Nanobody substitutions against a PaaI family thioesterase

The target is a PaaI family thioesterase from Burkholderiales.

Target sequence: MSTTHAFADHIGLRIVESRPGHSICTVTIAAHHLNPHGVVHGAVLFALADTGMGAAVYPQLRPDQSCTTISAQIGYLAAARAGELRCETSVVRLGRTVAHLESRVMCDGQPVATASGQYAITARPPP

Starting nanobody, numbered sequentially along the chain: EVQLQASGGGFVQPGGSLRLSCAASGATFSLATMGWFRQAPGKEREFVSAIRMDDDEIHYYADSVKGRFTISRDNSKNTVYLQMNSLRAEDTATYYCAWKRLDAGFKPTFYWGQGTQVTVSS

Here is the predicted structure of the unmutated complex.
Amino acid sequence: MSTTHAFADHIGLRIVESRPGHSICTVTIAAHHLNPHGVVHGAVLFALADTGMGAAVYPQLRPDQSCTTISAQIGYLAAARAGELRCETSVVRLGRTVAHLESRVMCDGQPVATASGQYAITARPPP
Amino acid sequence: EVQLQASGGGFVQPGGSLRLSCAASGATFSLATMGWFRQAPGKEREFVSAIRMDDDEIHYYADSVKGRFTISRDNSKNTVYLQMNSLRAEDTATYYCAWKRLDAGFKPTFYWGQGTQVTVSS
């Protein structure tokens, strides 16, 4: 019943778990996720990793803090064609101003991508 | 749309106690955090305490209130509580209840309640 970001809704991305330092995101593969070769588009895998990194770091921050991506890198390990994509993300290090995260994307139990990222930690501007 | 109703403020002497309540309606508790911020005259709004509405073992306190304030929740009443003990003059402020939820886009929507005044003075 609650809504997510419009982009996440469009690709069917769900945040299944978000705890301090850990998250799980999923996408059930559908035809509109596939490139012309019938393989899940890398952008879908990147969206899982980027979303997962935010979902892992945000609950570890004070509620008056926010974060934003400085950089994220993804390595594509294998093609995914059908089934469920599951991205598990962990905060590797939470520093005062920068967090480092790692994600692993599985398709029905097989690794299809890994990612790492760095996120800036900022104070929220007052409204 | 989330609506927040804060109550429990008042006038109290130093060393005294107050309990703030904030009832939420229209709220989803999955991935949600509720809590309290405060603003004294001439100062910026500052964080006080918060609790995850889907996991009460995940809670947060500003350093200035640790050991004196306790946050809790009662999801059957859609309510968060702030027990404020050992109050000091510097705790004087308008206290605002807040609700936020982590969305997939990582732009959490903040909803604020009306402030409730806490005045600590001899």
């Amino acid at each position: 019943m609650s809504t997510t970001h419009a982009f996440a809704d469009h690709i069917g991305l769900r945040i299944v778990e978000s705890r301090p330092g850990h998250s799980i995101c999923t996408v059930t593969i559908a035809a509109h996720h596939l490139n012309p070769h019938g393989v899940v588009h890398g952008a879908v895998l990147f969206a899982l990793a980027d979303t997962g990194m935010g979902a892992a770091v945000y609950p570890q921050l004070r509620p008056d803090q926010s974060c934003t991506t400085i950089s994220a890198q993804i390595g594509y390990l294998a093609a995914a064609r059908a089934g469920e994509l599951r991205c598990e993300t962990s905060v590797v290090r939470l520093g005062r101003t920068v967090a480092h995260l790692e994600s692993r994307v599985m398709c029905d139990g097989q690794p299809v991508a890994t990612a790492s990222g760095q996120y800036a930690i900022t104070a929220r501007p007052p409204p | 749309e989330v609506q927040l109703q804060a109550s429990g403020g008042g006038f109290v002497q130093p060393g005294g106690s107050l309990r703030l309540s904030c009832a939420a309606s229209g709220a989803t508790f999955s991935l949600a955090t509720m809590g309290w911020f405060r603003q004294a005259p001439g100062k910026e709004r500052e964080f006080v305490s918060a609790i995850r509405m889907d996991d009460d073992e995940i809670h947060y306190y500003a350093d200035s209130v640790k050991g004196r304030f306790t946050i809790s929740r009662d999801n059957s009443k859609n309510t968060v509580y702030l027990q404020m003990n050992s109050l000091r003059a510097e705790d004087t402020a308008t206290y605002y209840c807040a609700w936020k939820r982590l969305d997939a886009g990582f732009k959490p929507t903040f909803y604020w309640g009306q402030g409730t005044q806490v005045t600590v003075s001899s």

All structures and binding outcomes here are computational predictions, and none has been measured in an experiment.

1. R52Y, in the binder's CDR2, is predicted to be harmful. It replaces a flexible, positively charged side chain with an aromatic ring. Neither the mutant nor the starting sequence settles into a reliable pose, so no contact can be blamed. The starting sequence remains the working design.

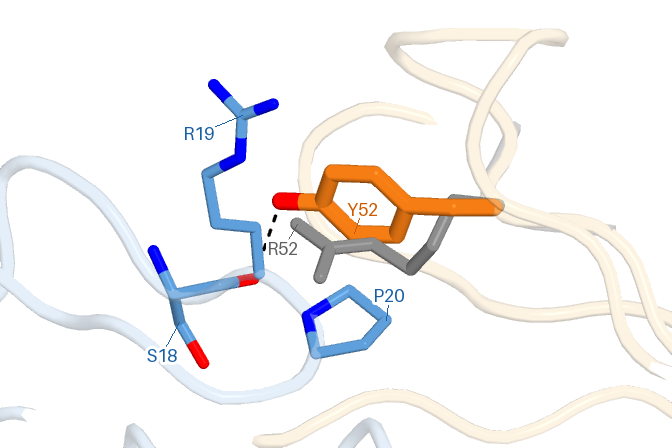
R52Y near target S18, R19 and P20, with the old binder laid onto the new pose; in the close-ups the old side chain is gray, the new one orange and target residues blue. In every panel, a dashed line is a polar contact in that particular model; a bond that most other predictions lack is treated as absent in the text.

2. R52W is inferior to the working design by the score. Tryptophan offers a broader surface for packing than arginine, but the binder's placement stays uncertain and the substitution is dropped.

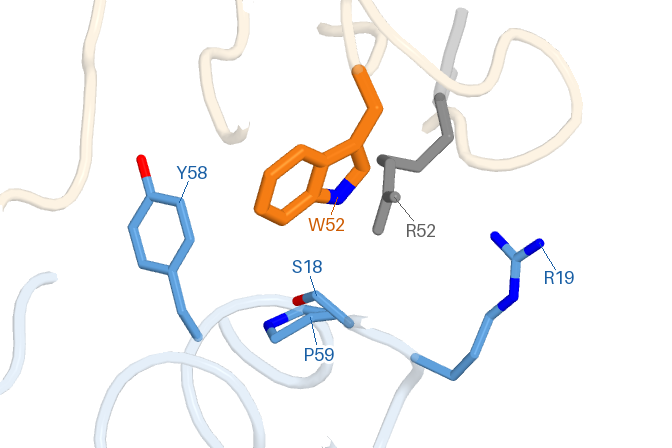
R52W with target S18, R19, Y58 and P59.

3. For R52D, the prediction is harmful. Aspartate shortens the side chain and reverses its charge. With no dependable pose before or after, the two effects cannot be told apart, and R52 stays.

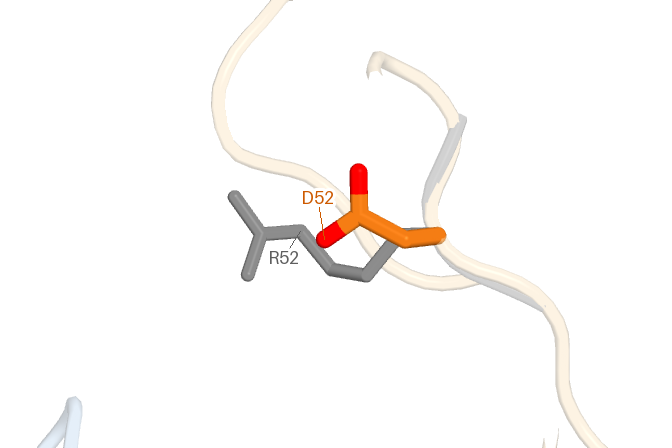
R52D, with the old binder laid onto the new pose and no target residue close enough to draw.

4. A50V, also in CDR2, comes out inferior by the score. Valine adds branched, nonpolar bulk to a small side chain without giving the binder a definite docking position. It is not kept.

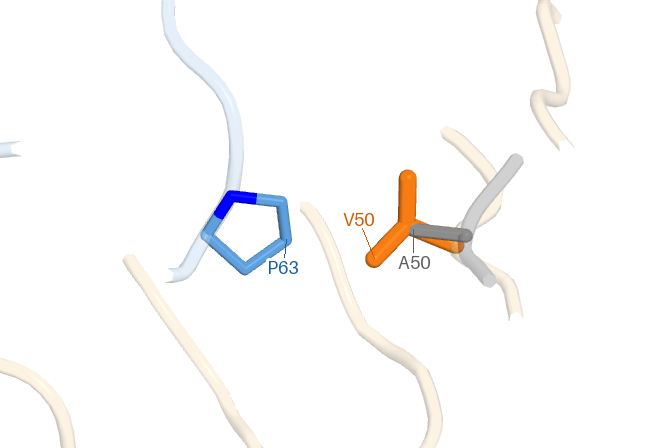
A50V with target P63.

5. A50N is predicted to be harmful. Asparagine can donate and accept hydrogen bonds, but the pose remains unresolved. Both a polar and a nonpolar enlargement fall behind alanine, which may mean that this position has little room. A50 stays.

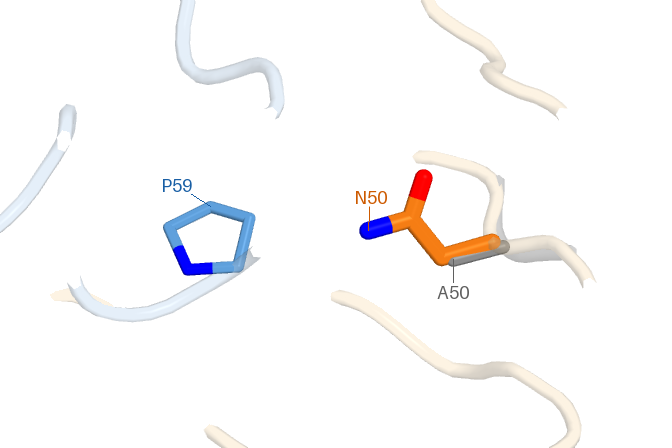
A50N with target P59, the old binder laid onto the new pose.

6. By the score, R52L is inferior. Leucine removes the charge and keeps an aliphatic side chain, and again there is no trustworthy interface to examine. Aromatic, acidic and aliphatic replacements all trail arginine in this background, so R52 is retained.

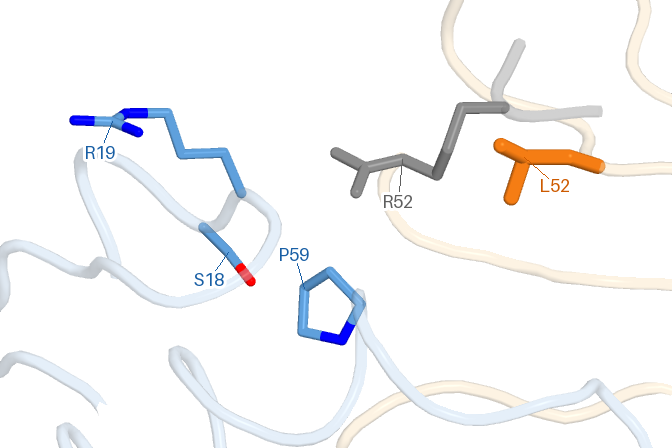
R52L with target S18, R19 and P59.

7. R52D+L102F is predicted to be harmful. The larger ring at position 102 in CDR3 does not make up for the charge reversal, and the complex is still poorly defined. Since R52D is inferior alone, this says little about F102 itself. Neither is kept.

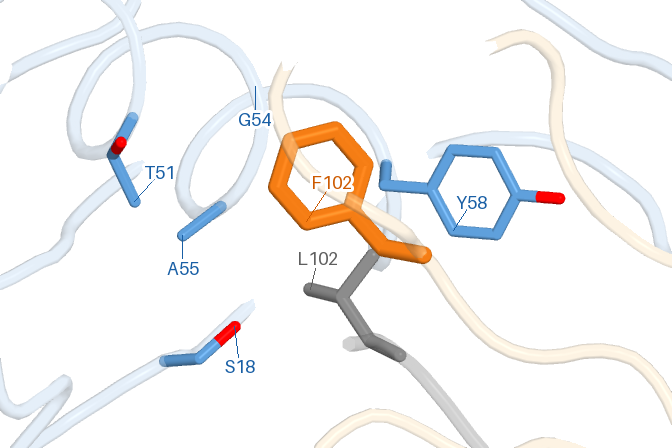
L102F with target S18, T51, G54, A55 and Y58.

8. The mutant R52Y+I58L+F110W is inferior by the score. It combines the CDR2 tyrosine with a leucine isomer swap in the same loop and a larger aromatic in CDR3. No reliable contacts emerge to separate their effects, and the working design is unchanged.

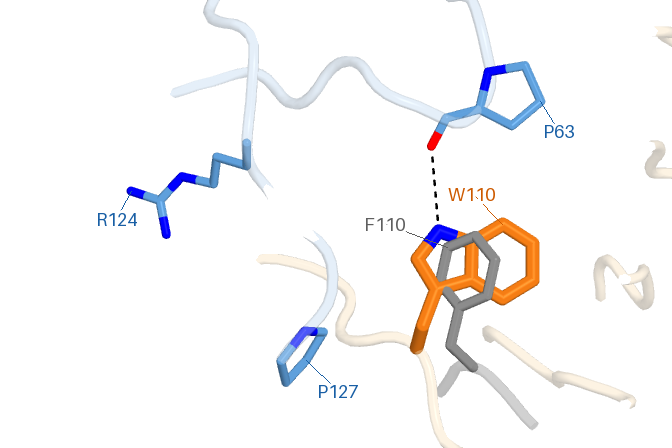
F110W with target P63, R124 and P127.

9. F106A is predicted to be harmless, leaving the score about level. Removing this CDR3 ring yields a pose in which A106 rests against target Y119, whereas F106 has no dependable contacts to compare. The new contact brings no clear gain, so F106 stays.

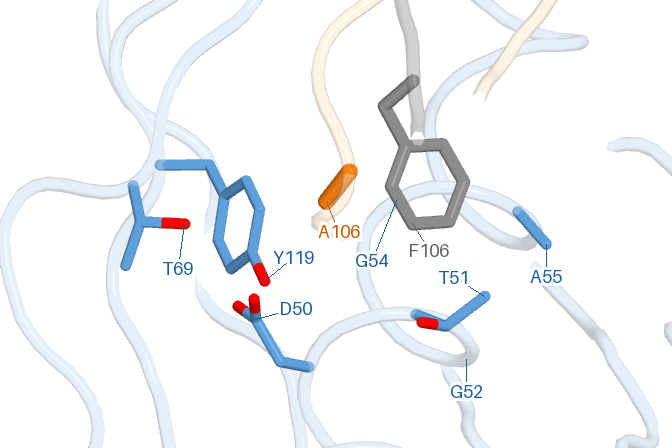
F106A with target D50, T51, G52, G54, A55, T69 and Y119.

10. K100V+A104L+F110W, all in CDR3, is predicted to be helpful. The previously uncertain binder now has a defined position, with W110 lying against target P63 and R124. L104 only grazes target T4 and H5, and V100 has no persistent partner. A broad indole suits a proline ring and the long side chain of arginine, so W110 is a plausible contributor, but no mutant isolates it. All three enter the working design.

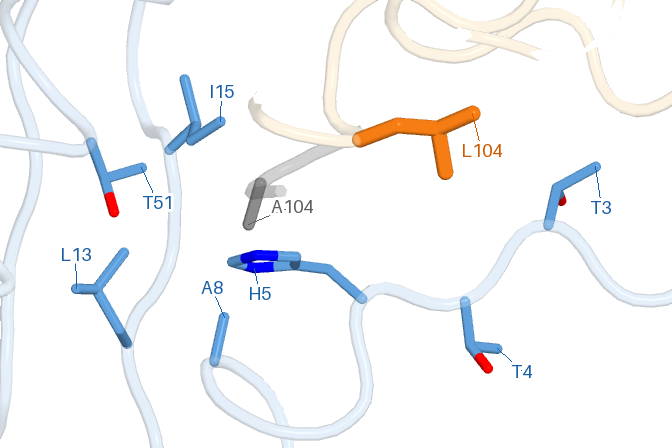
A104L with target T3, T4, H5, A8, L13, I15 and T51.

11. I58L+P108R is superior by the score, and by a large margin. In CDR2, binder I58 touches target R19 and P20, while L58 keeps only P20. In CDR3, P108 lies against target Y58 and R124. R108 keeps Y58, adds P63, and hydrogen bonds to the backbone of target R62, P63 and Q65. Arginine's reach and multiple donors probably suit the backbone carbonyls in and beside this loop, which proline cannot hydrogen bond to.

The pose also shifts. Binder Y60 gains target L61 and R62, and binder V100 gains target P63. Meanwhile binder L31 leaves target I15, binder R45 leaves target P126, and binder R52 loses its bond to the target S18 backbone. The pair is carried forward, although this mutant alone cannot divide the credit.

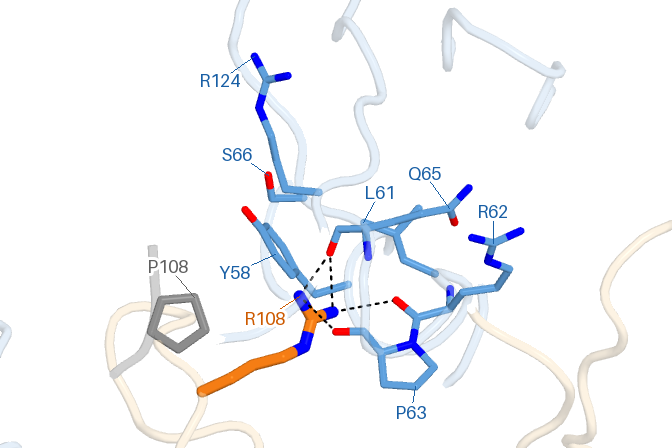
P108R with target Y58, L61, R62, P63, Q65, S66 and R124.

12. L58R+F106N+R108T is predicted to be very harmful. The binder takes a different pose, though its R58 still touches target P20. F106 had covered target G54, A55 and Y58 on a helix. N106 instead contacts target G54 and Y119 and hydrogen bonds to D50 and Y119. T108 keeps target Y58 but trades the arginine's backbone bonds for hydrogen bonds to target S66 and C67. These new polar contacts apparently do not replace the aromatic packing and the hold on the loop, though the individual costs are unknown. The mutant is discarded.

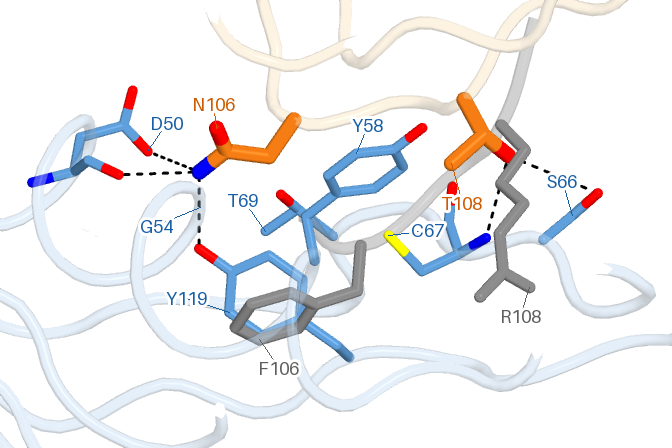
F106N and R108T with target D50, G54, Y58, S66, C67, T69 and Y119, the old binder laid onto the new pose.

13. R108V is far inferior by the score. R108 packs against target Y58 and P63 and bonds to three backbone positions, whereas the valine mutant has no reliable pose at all. Valine is short and has no side-chain donor, so this single substitution supports the inference that arginine anchors the interface. R108 stays.

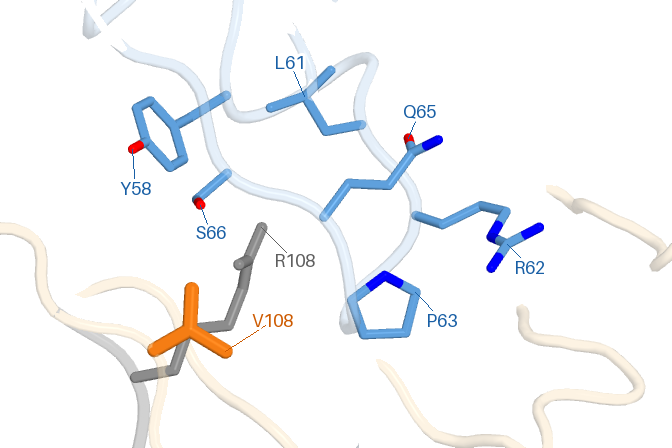
R108V with target Y58, L61, R62, P63, Q65 and S66, the mutant laid onto the earlier pose.

14. The prediction for V100T is harmful. V100 sits against target P63, but T100 holds no steady contact and the pose moves. Binder F37, F47 and Y60 lose target D64, R62 and L61, respectively. In exchange, binder Y60 meets target P63, binder L31 regains target I15, and binder R52 bonds to the target S18 backbone again. Threonine is close to valine in shape, so the likely problem is a hydroxyl where a methyl suited the nonpolar proline ring. V100 is kept.

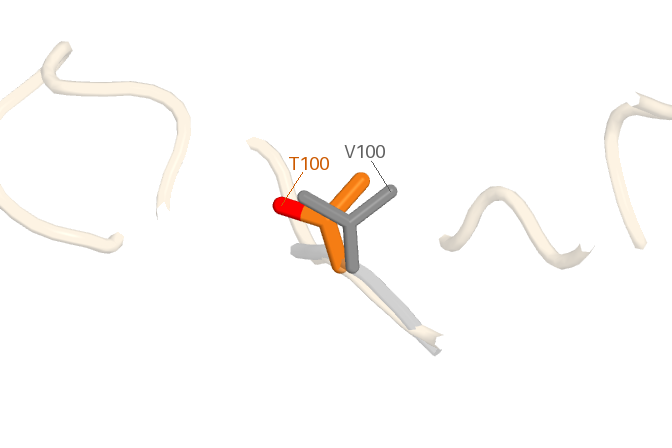
V100T, with the old binder laid onto the new pose and no target residue close enough to draw.

15. F29S, in CDR1, is predicted to be helpful. Neither phenylalanine nor serine makes a lasting contact with the target, so the contacts do not explain the gain. An indirect effect on loop shape is possible. S29 joins the working design.

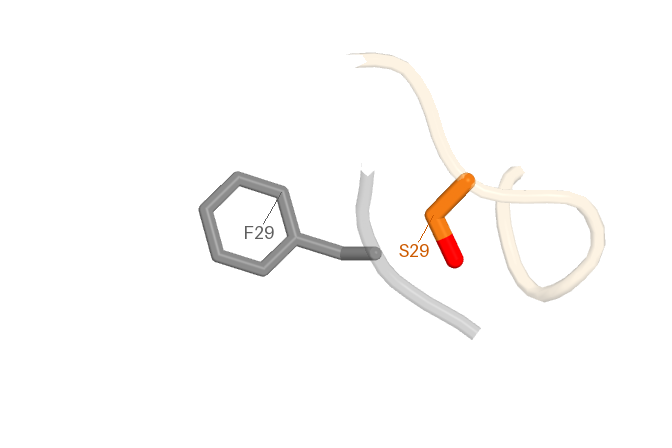
F29S, with no target residue close enough to draw.

16. R52Y+D54G+E57P, all in CDR2, is predicted to be harmless, with about the same score. Y52 preserves the arginine's packing against target P20 but lacks its hydrogen bond to the target P59 backbone. Binder positions 54 and 57 have no steady partners before or after. Elsewhere, binder W110 loses target D64, and a bond to the target P127 backbone passes from binder W112 to R45. The R52 hydrogen bond thus seems dispensable in this combination. With no gain, the working design stands.

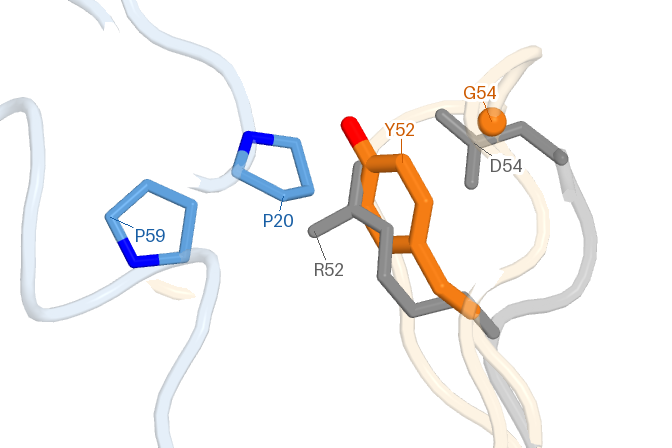
R52Y and D54G with target P20 and P59.

17. R108P is predicted to be very harmful. Restoring the starting proline removes the side chain that packs against target Y58 and P63 and, in the working design, bonds to the backbone of P63 and Q65. No dependable pose remains. Because binder L58 is still present, this suggests that R108 supplies much of the gain in mutant 11. The reversion is rejected.

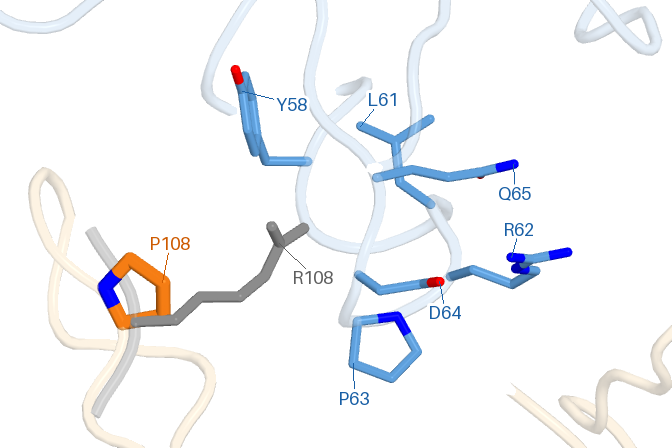
R108P with target Y58, L61, R62, P63, D64 and Q65, the mutant laid onto the earlier pose.

The best design is mutant 15, which carries F29S+I58L+K100V+A104L+P108R+F110W. It is far superior to the start by the score, and its interface is predicted with confidence.

Final sequence: EVQLQASGGGFVQPGGSLRLSCAASGATSSLATMGWFRQAPGKEREFVSAIRMDDDELHYYADSVKGRFTISRDNSKNTVYLQMNSLRAEDTATYYCAWVRLDLGFKRTWYWGQGTQVTVSS

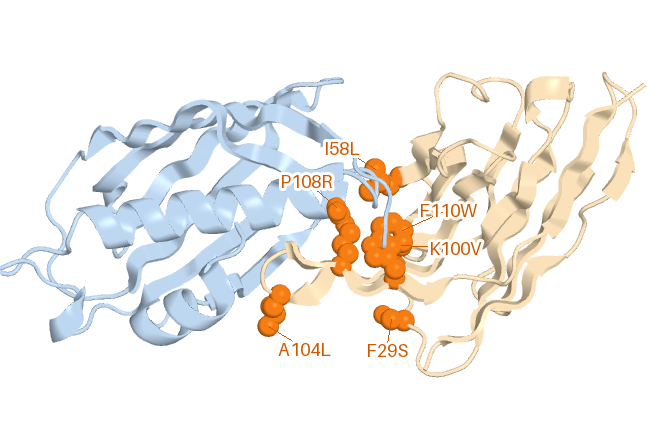
The whole final complex, with the target pale blue, the binder pale orange and the side chains that differ from the start as orange spheres.

The predictions favor a binder that surrounds the target loop from L61 to D64, centered on P63. The clearest preference is for arginine at binder position 108, long enough to pack against target Y58 and P63 while hydrogen bonding to the backbone of P63 and Q65. A small, nonpolar valine is favored at binder position 100, which meets target P63 along with binder T33, A50 and W110.

Around this center, the modelled interface is largely aromatic and aliphatic. Binder F106 and L102 cover the target helix at G54, A55, Y58 and P59. Binder W110, W112 and F37 meet the target's terminal prolines, P126 and P127. Binder F47 and Y60 flank the loop, with Y60 bonding to the backbone of target Q60 and L61, while binder R52 and L58 reach target P20. Most of these side chains are not tested singly in the final pose, so their roles are less certain. Away from the interface, serine is preferred to phenylalanine at binder position 29.

The predictions disfavor valine or proline at binder position 108, threonine at 100, and the combined change that puts arginine at 58 and short polar side chains at 106 and 108. Enlarging binder A50 or replacing R52 alone is also disfavored, though that evidence comes only from designs without a settled pose.